Researcher: The target is an H-NS histone family protein from Burkholderiaceae, possibly just one domain: MSSYKELIAQREQLEAQLQEAFKEERMTVLDEIARKMKLHRITLDEIRGPAPAVKASKVPPKYRDPATGSEWSGRGKPPNWIKDEPDRSKFLIGD

The starting antibody Fv, numbered sequentially along each chain, is: VH: EVQLVQSGAEVKKPGESLNISCKASGYTFPFLLIAWVRQLPGKGLEWMGIIFLADSLTRYSPSFQGQVTISADKSISTAYLQWRSLKASDSAVYYCARRDFEIRTLDLWGRGTLVTVSS VL: QSVLTQPPSVSGAPGQRVTISCAGSSSNIGAGNYVYWYQQLPGTAPKLLIYGNNKRPSGVPDRFSGSKSGTSASLAITGLQAEDEADYYCQSNDSGSYFTFVFGTGTKVTVL

The two are predicted to dock like this:
Amino acid sequence: MSSYKELIAQREQLEAQLQEAFKEERMTVLDEIARKMKLHRITLDEIRGPAPAVKASKVPPKYRDPATGSEWSGRGKPPNWIKDEPDRSKFLIGD
Amino acid sequence: EVQLVQSGAEVKKPGESLNISCKASGYTFPFLLIAWVRQLPGKGLEWMGIIFLADSLTRYSPSFQGQVTISADKSISTAYLQWRSLKASDSAVYYCARRDFEIRTLDLWGRGTLVTVSS
Amino acid sequence: QSVLTQPPSVSGAPGQRVTISCAGSSSNIGAGNYVYWYQQLPGTAPKLLIYGNNKRPSGVPDRFSGSKSGTSASLAITGLQAEDEADYYCQSNDSGSYFTFVFGTGTKVTVL
Repeated sequence: MSSYKELIAQREQLEAQLQEAFKEERMTVLDEIARKMKLHRITLDEIRGPAPAVKASKVPPKYRDPATGSEWSGRGKPPNWIKDEPDRSKFLIGD
Repeated sequence: EVQLVQSGAEVKKPGESLNISCKASGYTFPFLLIAWVRQLPGKGLEWMGIIFLADSLTRYSPSFQGQVTISADKSISTAYLQWRSLKASDSAVYYCARRDFEIRTLDLWGRGTLVTVSS
Repeated sequence: QSVLTQPPSVSGAPGQRVTISCAGSSSNIGAGNYVYWYQQLPGTAPKLLIYGNNKRPSGVPDRFSGSKSGTSASLAITGLQAEDEADYYCQSNDSGSYFTFVFGTGTKVTVL
């Protein structure tokens, strides 16, 4: 039966092995992401989005189409993705 | 035009430390993989290791693990190859090369850094 | 540590065809990994010559061609020219890592 000290050493060795495996997996995933960005000419700005405008929106959005990410304040003419929906609560941006 | 600009030739004595560099000039893509390759006098190409500059993740050839240190400063798109204590057997030309993400190999090479270690 | 085996030298007269073999194993070329070729002119850095087994980068003449079969690969140079006198290296990856590079032993091409 392994002593307490032997079990701690085995755990520390396994944790080091997991850290090395995580680094290899991370490098592989970053390589795949970079490749797809280069092949499709995707920039970091397209992923992060533009810097927030200093001109704030006059009315914050109330609804979001989960399929497209389009937003609507709830004021004025409703967009097509929500105009015929009898229960708009499923599009509400949560608080 | 993208170029890998390597630091100049070095003449050293055994036991001295050395840090040589490789700067990716004119490179605008946010991700960069740099490999280091050794060529001993009159010999072939030997892969030493590779670094992903974005987070300094490194992978060493087993033959070079513990023998050299590969590091980077991503803010200036520069990779480094370092020795703590040089040996005469380290006399060689050291190339850096970009590993391209589309073709997945070394498509752009530096001119090489000649390192001479002699007593 | 694995290595790809190439003949130390090959030679040919101008206009002839020469081939350079690149022998790997089940752990590199035989694992389905791509083969790449580099040309190193005397006193210069290596230059990518062939990628993805048989594709040429822009600027590489079509008299250079690559092929892969099983655990081996081959580079052919047709219409051999004096400026083709150089060292040629094949390269692949090891199946144990995406980022492990395995070079061939190198072949000196001499133009007679």

How does it sit?

Modeller: Every structure and binding effect here is a computational prediction, not a measurement. The Fv lies against a helical surface. Heavy F29, P30 and F31 in CDR-H1 cover target A34, M37, K38 and L44, while heavy F52 and L57 in CDR-H2 and light F99 in CDR-L3 gather around target M27. In CDR-H3, heavy F101 lies over target A34 and R35. Salt bridges join heavy D55 to target R26, heavy R59 to E24, heavy R99 and R104 to D31, and heavy D100 to K38. This design is our initial reference.

Researcher: Does the variant with heavy L57W, light S97D and light F99Y bind more tightly?

Modeller: No, it is predicted to bind less tightly. Heavy W57 trades target R26 for E24. Light Y99 hydrogen-bonds to target D31 but leaves T28. Light D97 loses serine's hydrogen bond to target E24, plausibly because the acids repel.

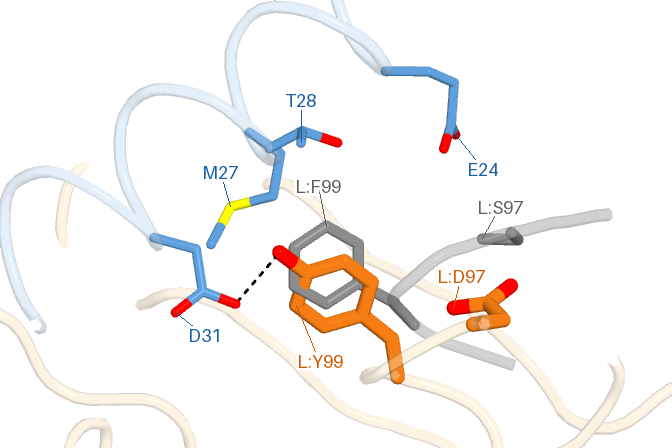
Light F99Y and S97D near target E24, M27, T28 and D31, with old side chains gray, new ones orange and target residues blue. These views use one predicted model apiece and draw its polar contacts as dashes; some don't hold up in repeat predictions, and the text doesn't count them.

Researcher: Evaluate heavy E102D with light Y98S.

Modeller: Predicted affinity decreases sharply, and no reliable binding mode emerges. In the reference, heavy E102 rests against target L39, and light Y98 has no lasting contact. Both side chains get shorter, but the contacts don't explain so large a loss.

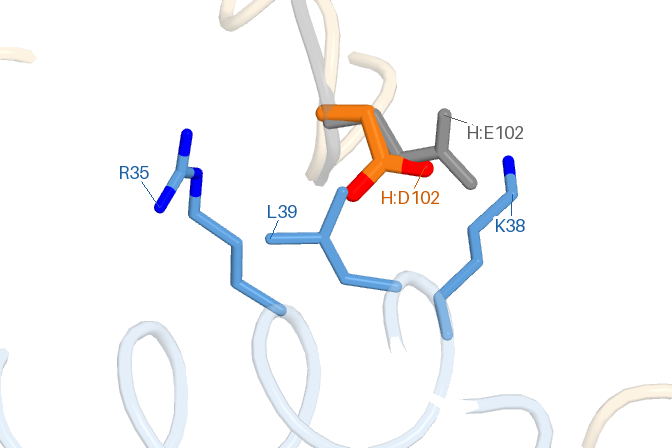
Heavy E102D, overlaid on the reference pose, near target R35, K38 and L39.

Researcher: How do heavy P30F, heavy D100E and light F99W change affinity?

Modeller: They probably lower it, in a shifted predicted pose. Heavy F30 meets target M37 instead of L44, and light W99 keeps target M27 while swapping T28 and D31 for L30. Heavy E100 retains its charge yet loses the bridge to target K38, so length may matter there.

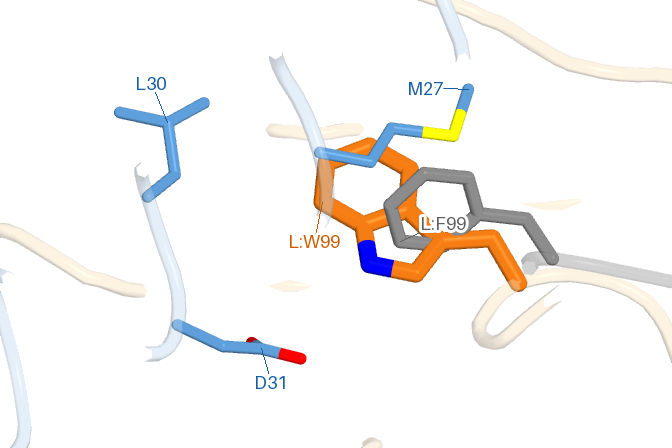
Light F99W near target M27, L30 and D31, with the old binder overlaid on the new pose.

Researcher: What do light S97K and F99W do to binding?

Modeller: Nothing notable; predicted binding holds steady, so the reference stays. Light K97 turns the hydrogen bond with target E24 into a salt bridge, and light W99 hydrogen-bonds to E24 while covering M27 and T28. However, heavy F52 leaves target M27 and heavy L57 leaves R26, perhaps cancelling the gains.

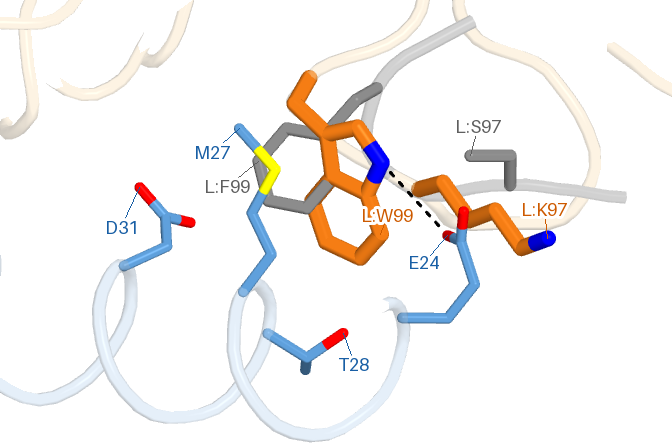
Light F99W and S97K near target E24, M27, T28 and D31.

Researcher: Do light S97H and Y98L give tighter binding?

Modeller: No, about as tight in the prediction. Light H97 only grazes target E24, and the previously disengaged light position 98 now brushes D31. The serine's hydrogen bond appears dispensable.

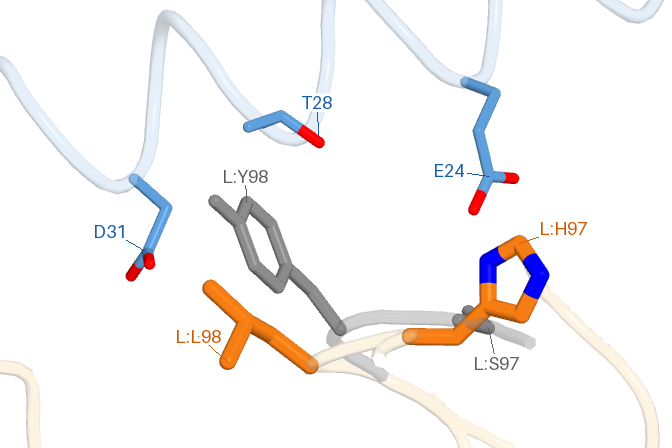
Light Y98L and S97H near target E24, T28 and D31.

Researcher: Evaluate heavy L33N with heavy F101I.

Modeller: Computed affinity falls steeply, leaving the placement uncertain. In the reference, heavy L33 skims target M27 and D31, while heavy F101 spans D31, A34 and R35, its backbone hydrogen-bonding to R35. Adding polarity and removing a ring may weaken this nonpolar centre, though neither substitution is isolated.

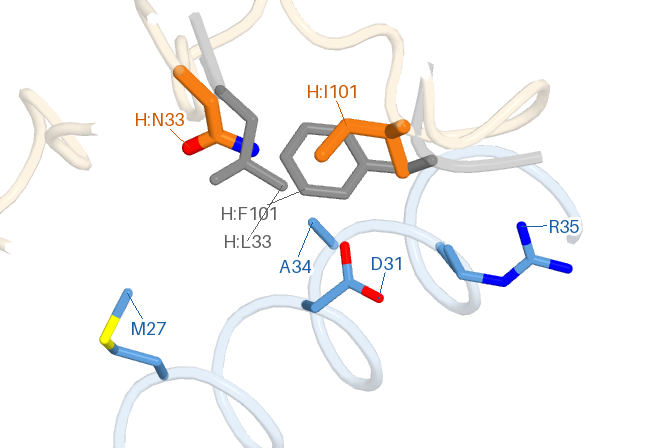
Heavy F101I and L33N near target M27, D31, A34 and R35.

Researcher: How do light Y98S and F99I change affinity?

Modeller: They probably leave it unchanged, by the prediction. Light I99 keeps target M27 and D31 but drops T28, and light S98 just reaches D31. Heavy F31 gains target L44 as heavy F52 loses M27. A ring seems optional at light 99.

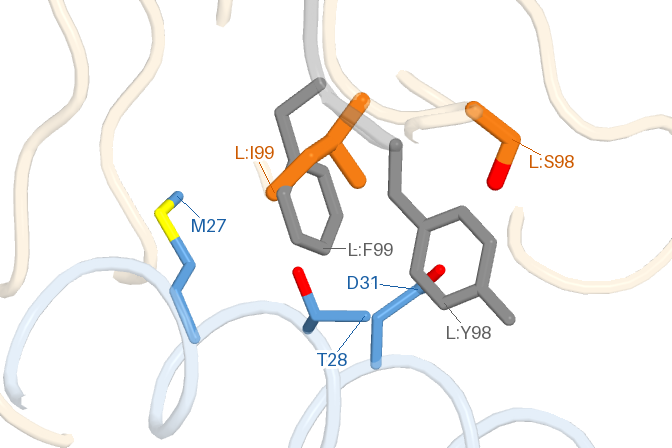
Light F99I and Y98S near target M27, T28 and D31, with the old binder overlaid on the new pose.

Researcher: What do heavy F52I, heavy L57E and light F99L do?

Modeller: They greatly weaken predicted binding, and no convincing complex forms. All three original side chains touch target M27, with heavy F52 also reaching L30. Shrinking the aromatics and introducing a charge plausibly disrupts the greasy enclosure around that methionine.

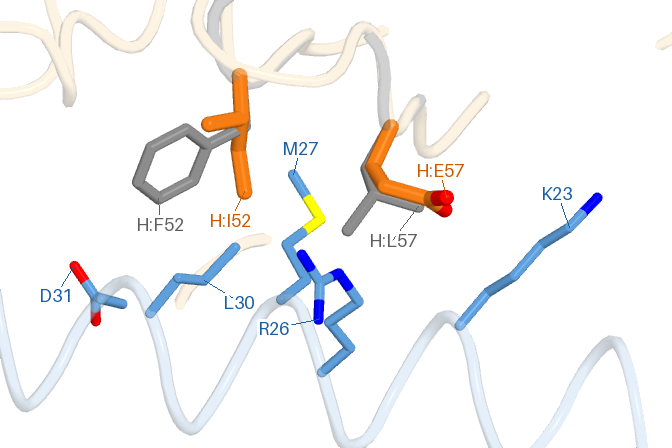
Heavy L57E and F52I, overlaid on the reference pose, near target K23, R26, M27, L30 and D31.

Researcher: Does heavy F101M with heavy R104M bind more tightly?

Modeller: No, far less tightly in the model, with no dependable pose. Methionine removes heavy R104's unfavourable charge beside target R35, but also its bridge to D31. Heavy 101 loses its flat ring over target A34 and R35. Either loss could matter.

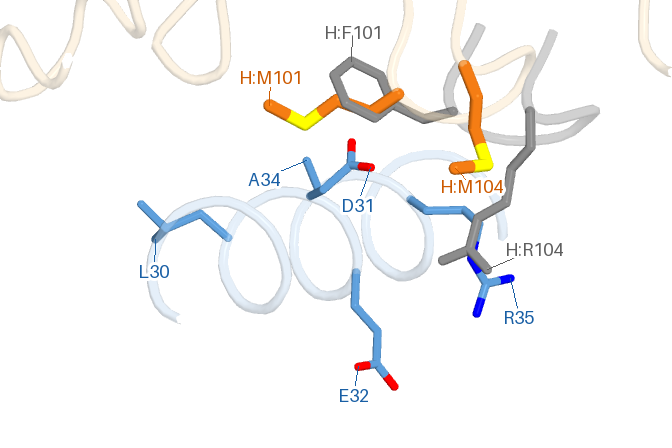
Heavy F101M and R104M near target D31, E32, A34 and R35.

Researcher: Evaluate heavy I50T, heavy E102G and light S97H.

Modeller: Predicted affinity drops greatly, and the docking is unresolved. Heavy I50 only fringes target M27 in the reference, and light S97H is tolerated in an earlier step. Glycine at heavy 102 removes the side chain that meets target L39 and might loosen CDR-H3.

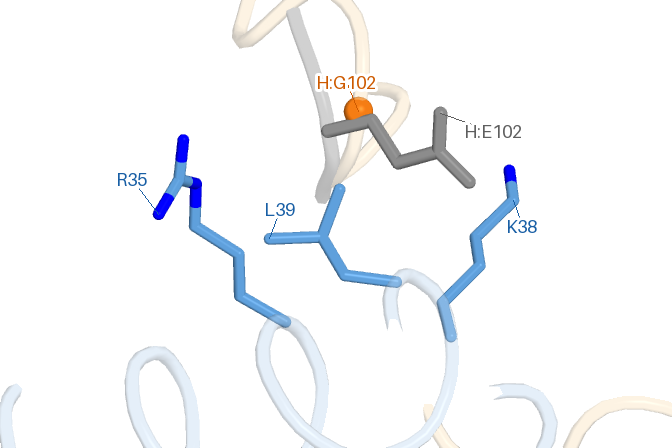
Heavy E102G, overlaid on the reference pose, near target R35, K38 and L39.

Researcher: How do heavy F29I, heavy E102W and light S97Y change affinity?

Modeller: They probably lower it a great deal; the prediction finds no trustworthy arrangement. Heavy 29 loses the ring covering target A34, M37 and K38, and light tyrosine replaces the small partner of target E24. Heavy W102 substitutes bulk for an acid near target R35 and K38, which may suit those basic residues poorly.

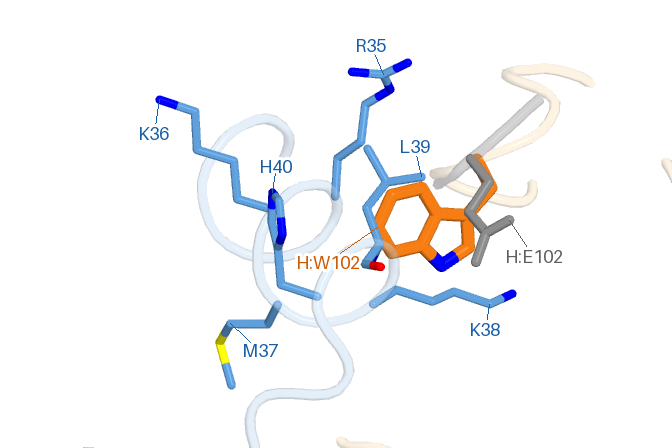
Heavy E102W, overlaid on the reference pose, near target R35, K38 and L39.

Researcher: What do heavy D55V and heavy E102D do to binding?

Modeller: They strengthen predicted binding, and this becomes the reference. Heavy V55 gives up the bridge to target R26 for nonpolar contact with L30. Heavy D102 leaves target L39 and pairs with K38, while heavy R104 gains a bridge to E32 and heavy F52 slips off M27. E102D also appears in a much poorer step, so its effect seems to depend on context.

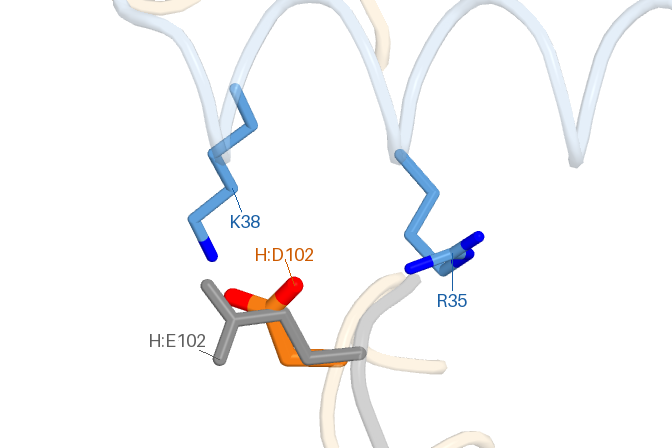
Heavy E102D near target R35 and K38, with the old binder overlaid on the new pose.

Researcher: Do heavy P30T, light G96P and light F99I bind more tightly than that?

Modeller: No, the modelled binding is less tight. Heavy T30 still meets target L44, but light P96 loses glycine's faint contact with E24, light I99 drops T28, and heavy V55 leaves L30. Since F99I is tolerated earlier, moving proline out of one loop and into another may be the cost.

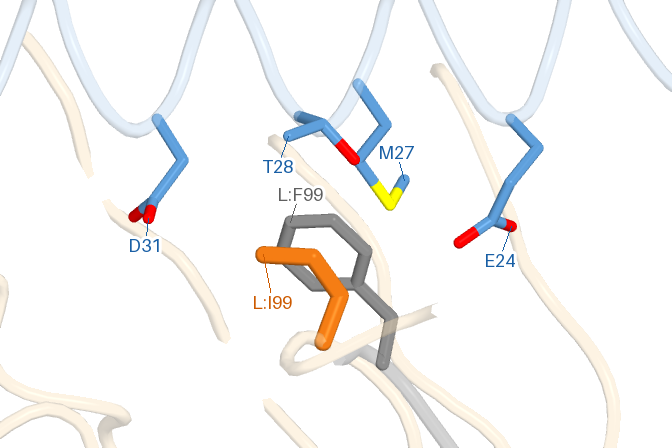
Light F99I near target E24, M27, T28 and D31.

Researcher: Evaluate light S97K, Y98S and F99W together.

Modeller: Predicted affinity increases, giving a new reference. Light W99 lies across target E24, M27 and T28, and hydrogen-bonds to T28, which phenylalanine's ring cannot do. Light K97 only skims target E24, and light S98 makes no lasting contact. Heavy L33 settles against target M27, heavy R59 approaches the like-charged K23, and heavy V55 loses L30. S97K with F99W is neutral earlier, so the smaller light 98 or the altered heavy chain may make the difference.

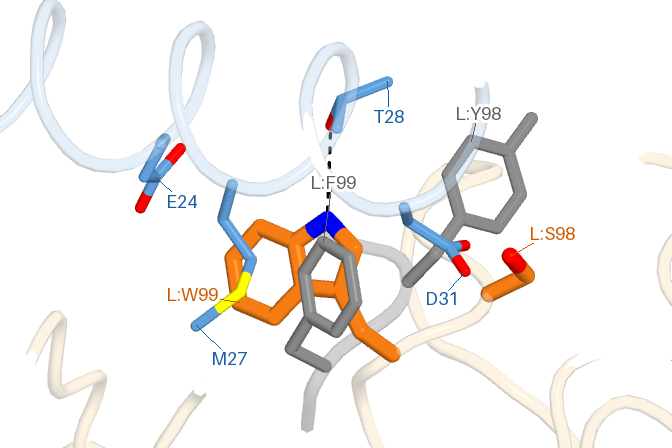
Light F99W and Y98S near target E24, M27, T28 and D31.

Researcher: How do heavy F52L and heavy F101I change affinity?

Modeller: They probably lower it, according to the model, so the reference stands. Heavy I101 retains target D31, A34 and R35, but heavy L52 hardly reaches L30. Heavy L33 also leaves target M27, and heavy L57 leaves R26. New hydrogen bonds from heavy T58 to target K23 and light S98 to E24 apparently don't compensate.

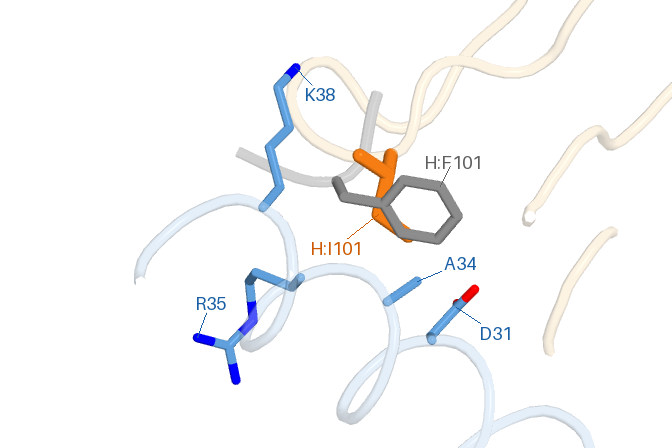
Heavy F101I near target D31, A34, R35 and K38.

Researcher: Which design is best overall?

Modeller: The one carrying heavy D55V and E102D with light S97K, Y98S and F99W. It is predicted to bind far better than the start, with moderate confidence in its interface: VH: EVQLVQSGAEVKKPGESLNISCKASGYTFPFLLIAWVRQLPGKGLEWMGIIFLAVSLTRYSPSFQGQVTISADKSISTAYLQWRSLKASDSAVYYCARRDFDIRTLDLWGRGTLVTVSS VL: QSVLTQPPSVSGAPGQRVTISCAGSSSNIGAGNYVYWYQQLPGTAPKLLIYGNNKRPSGVPDRFSGSKSGTSASLAITGLQAEDEADYYCQSNDSGKSWTFVFGTGTKVTVL

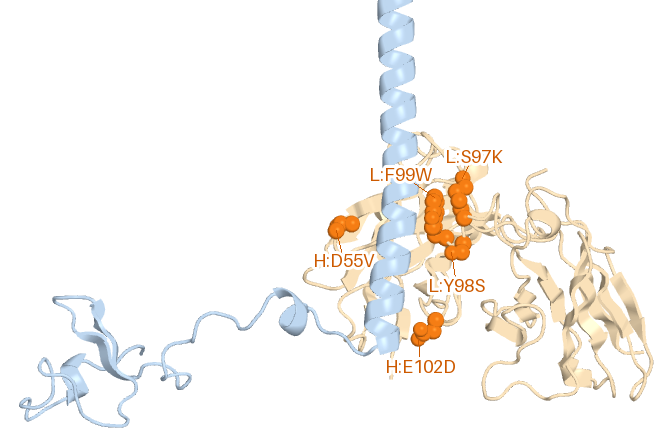
The final complex, with the target pale blue, the binder pale orange and side chains that differ from the start as orange spheres.

Researcher: What does this target want from a binder?

Modeller: The predictions favor nonpolar cover along its helical face: heavy F29, P30 and F31 over target M37 and L44, heavy F52 on L30, and heavy F101 over A34 and R35. Target M27 suits leucines at heavy 33 and 57, alongside a light 99 tryptophan that also hydrogen-bonds to T28. Charges complete the fit, with heavy R59 facing target E20 and E24, heavy R99 facing D31, and short acids at heavy 100 and 102 facing K38. Light 97 and 98 are more permissive.

The predictions disfavor replacing the rings at heavy 52 and 101, adding polarity at heavy 33 or 57, putting an acid at light 97, and losing the proline at heavy 30 or the acid at heavy 102. Each warning comes from combined substitutions, so the individual costs remain uncertain.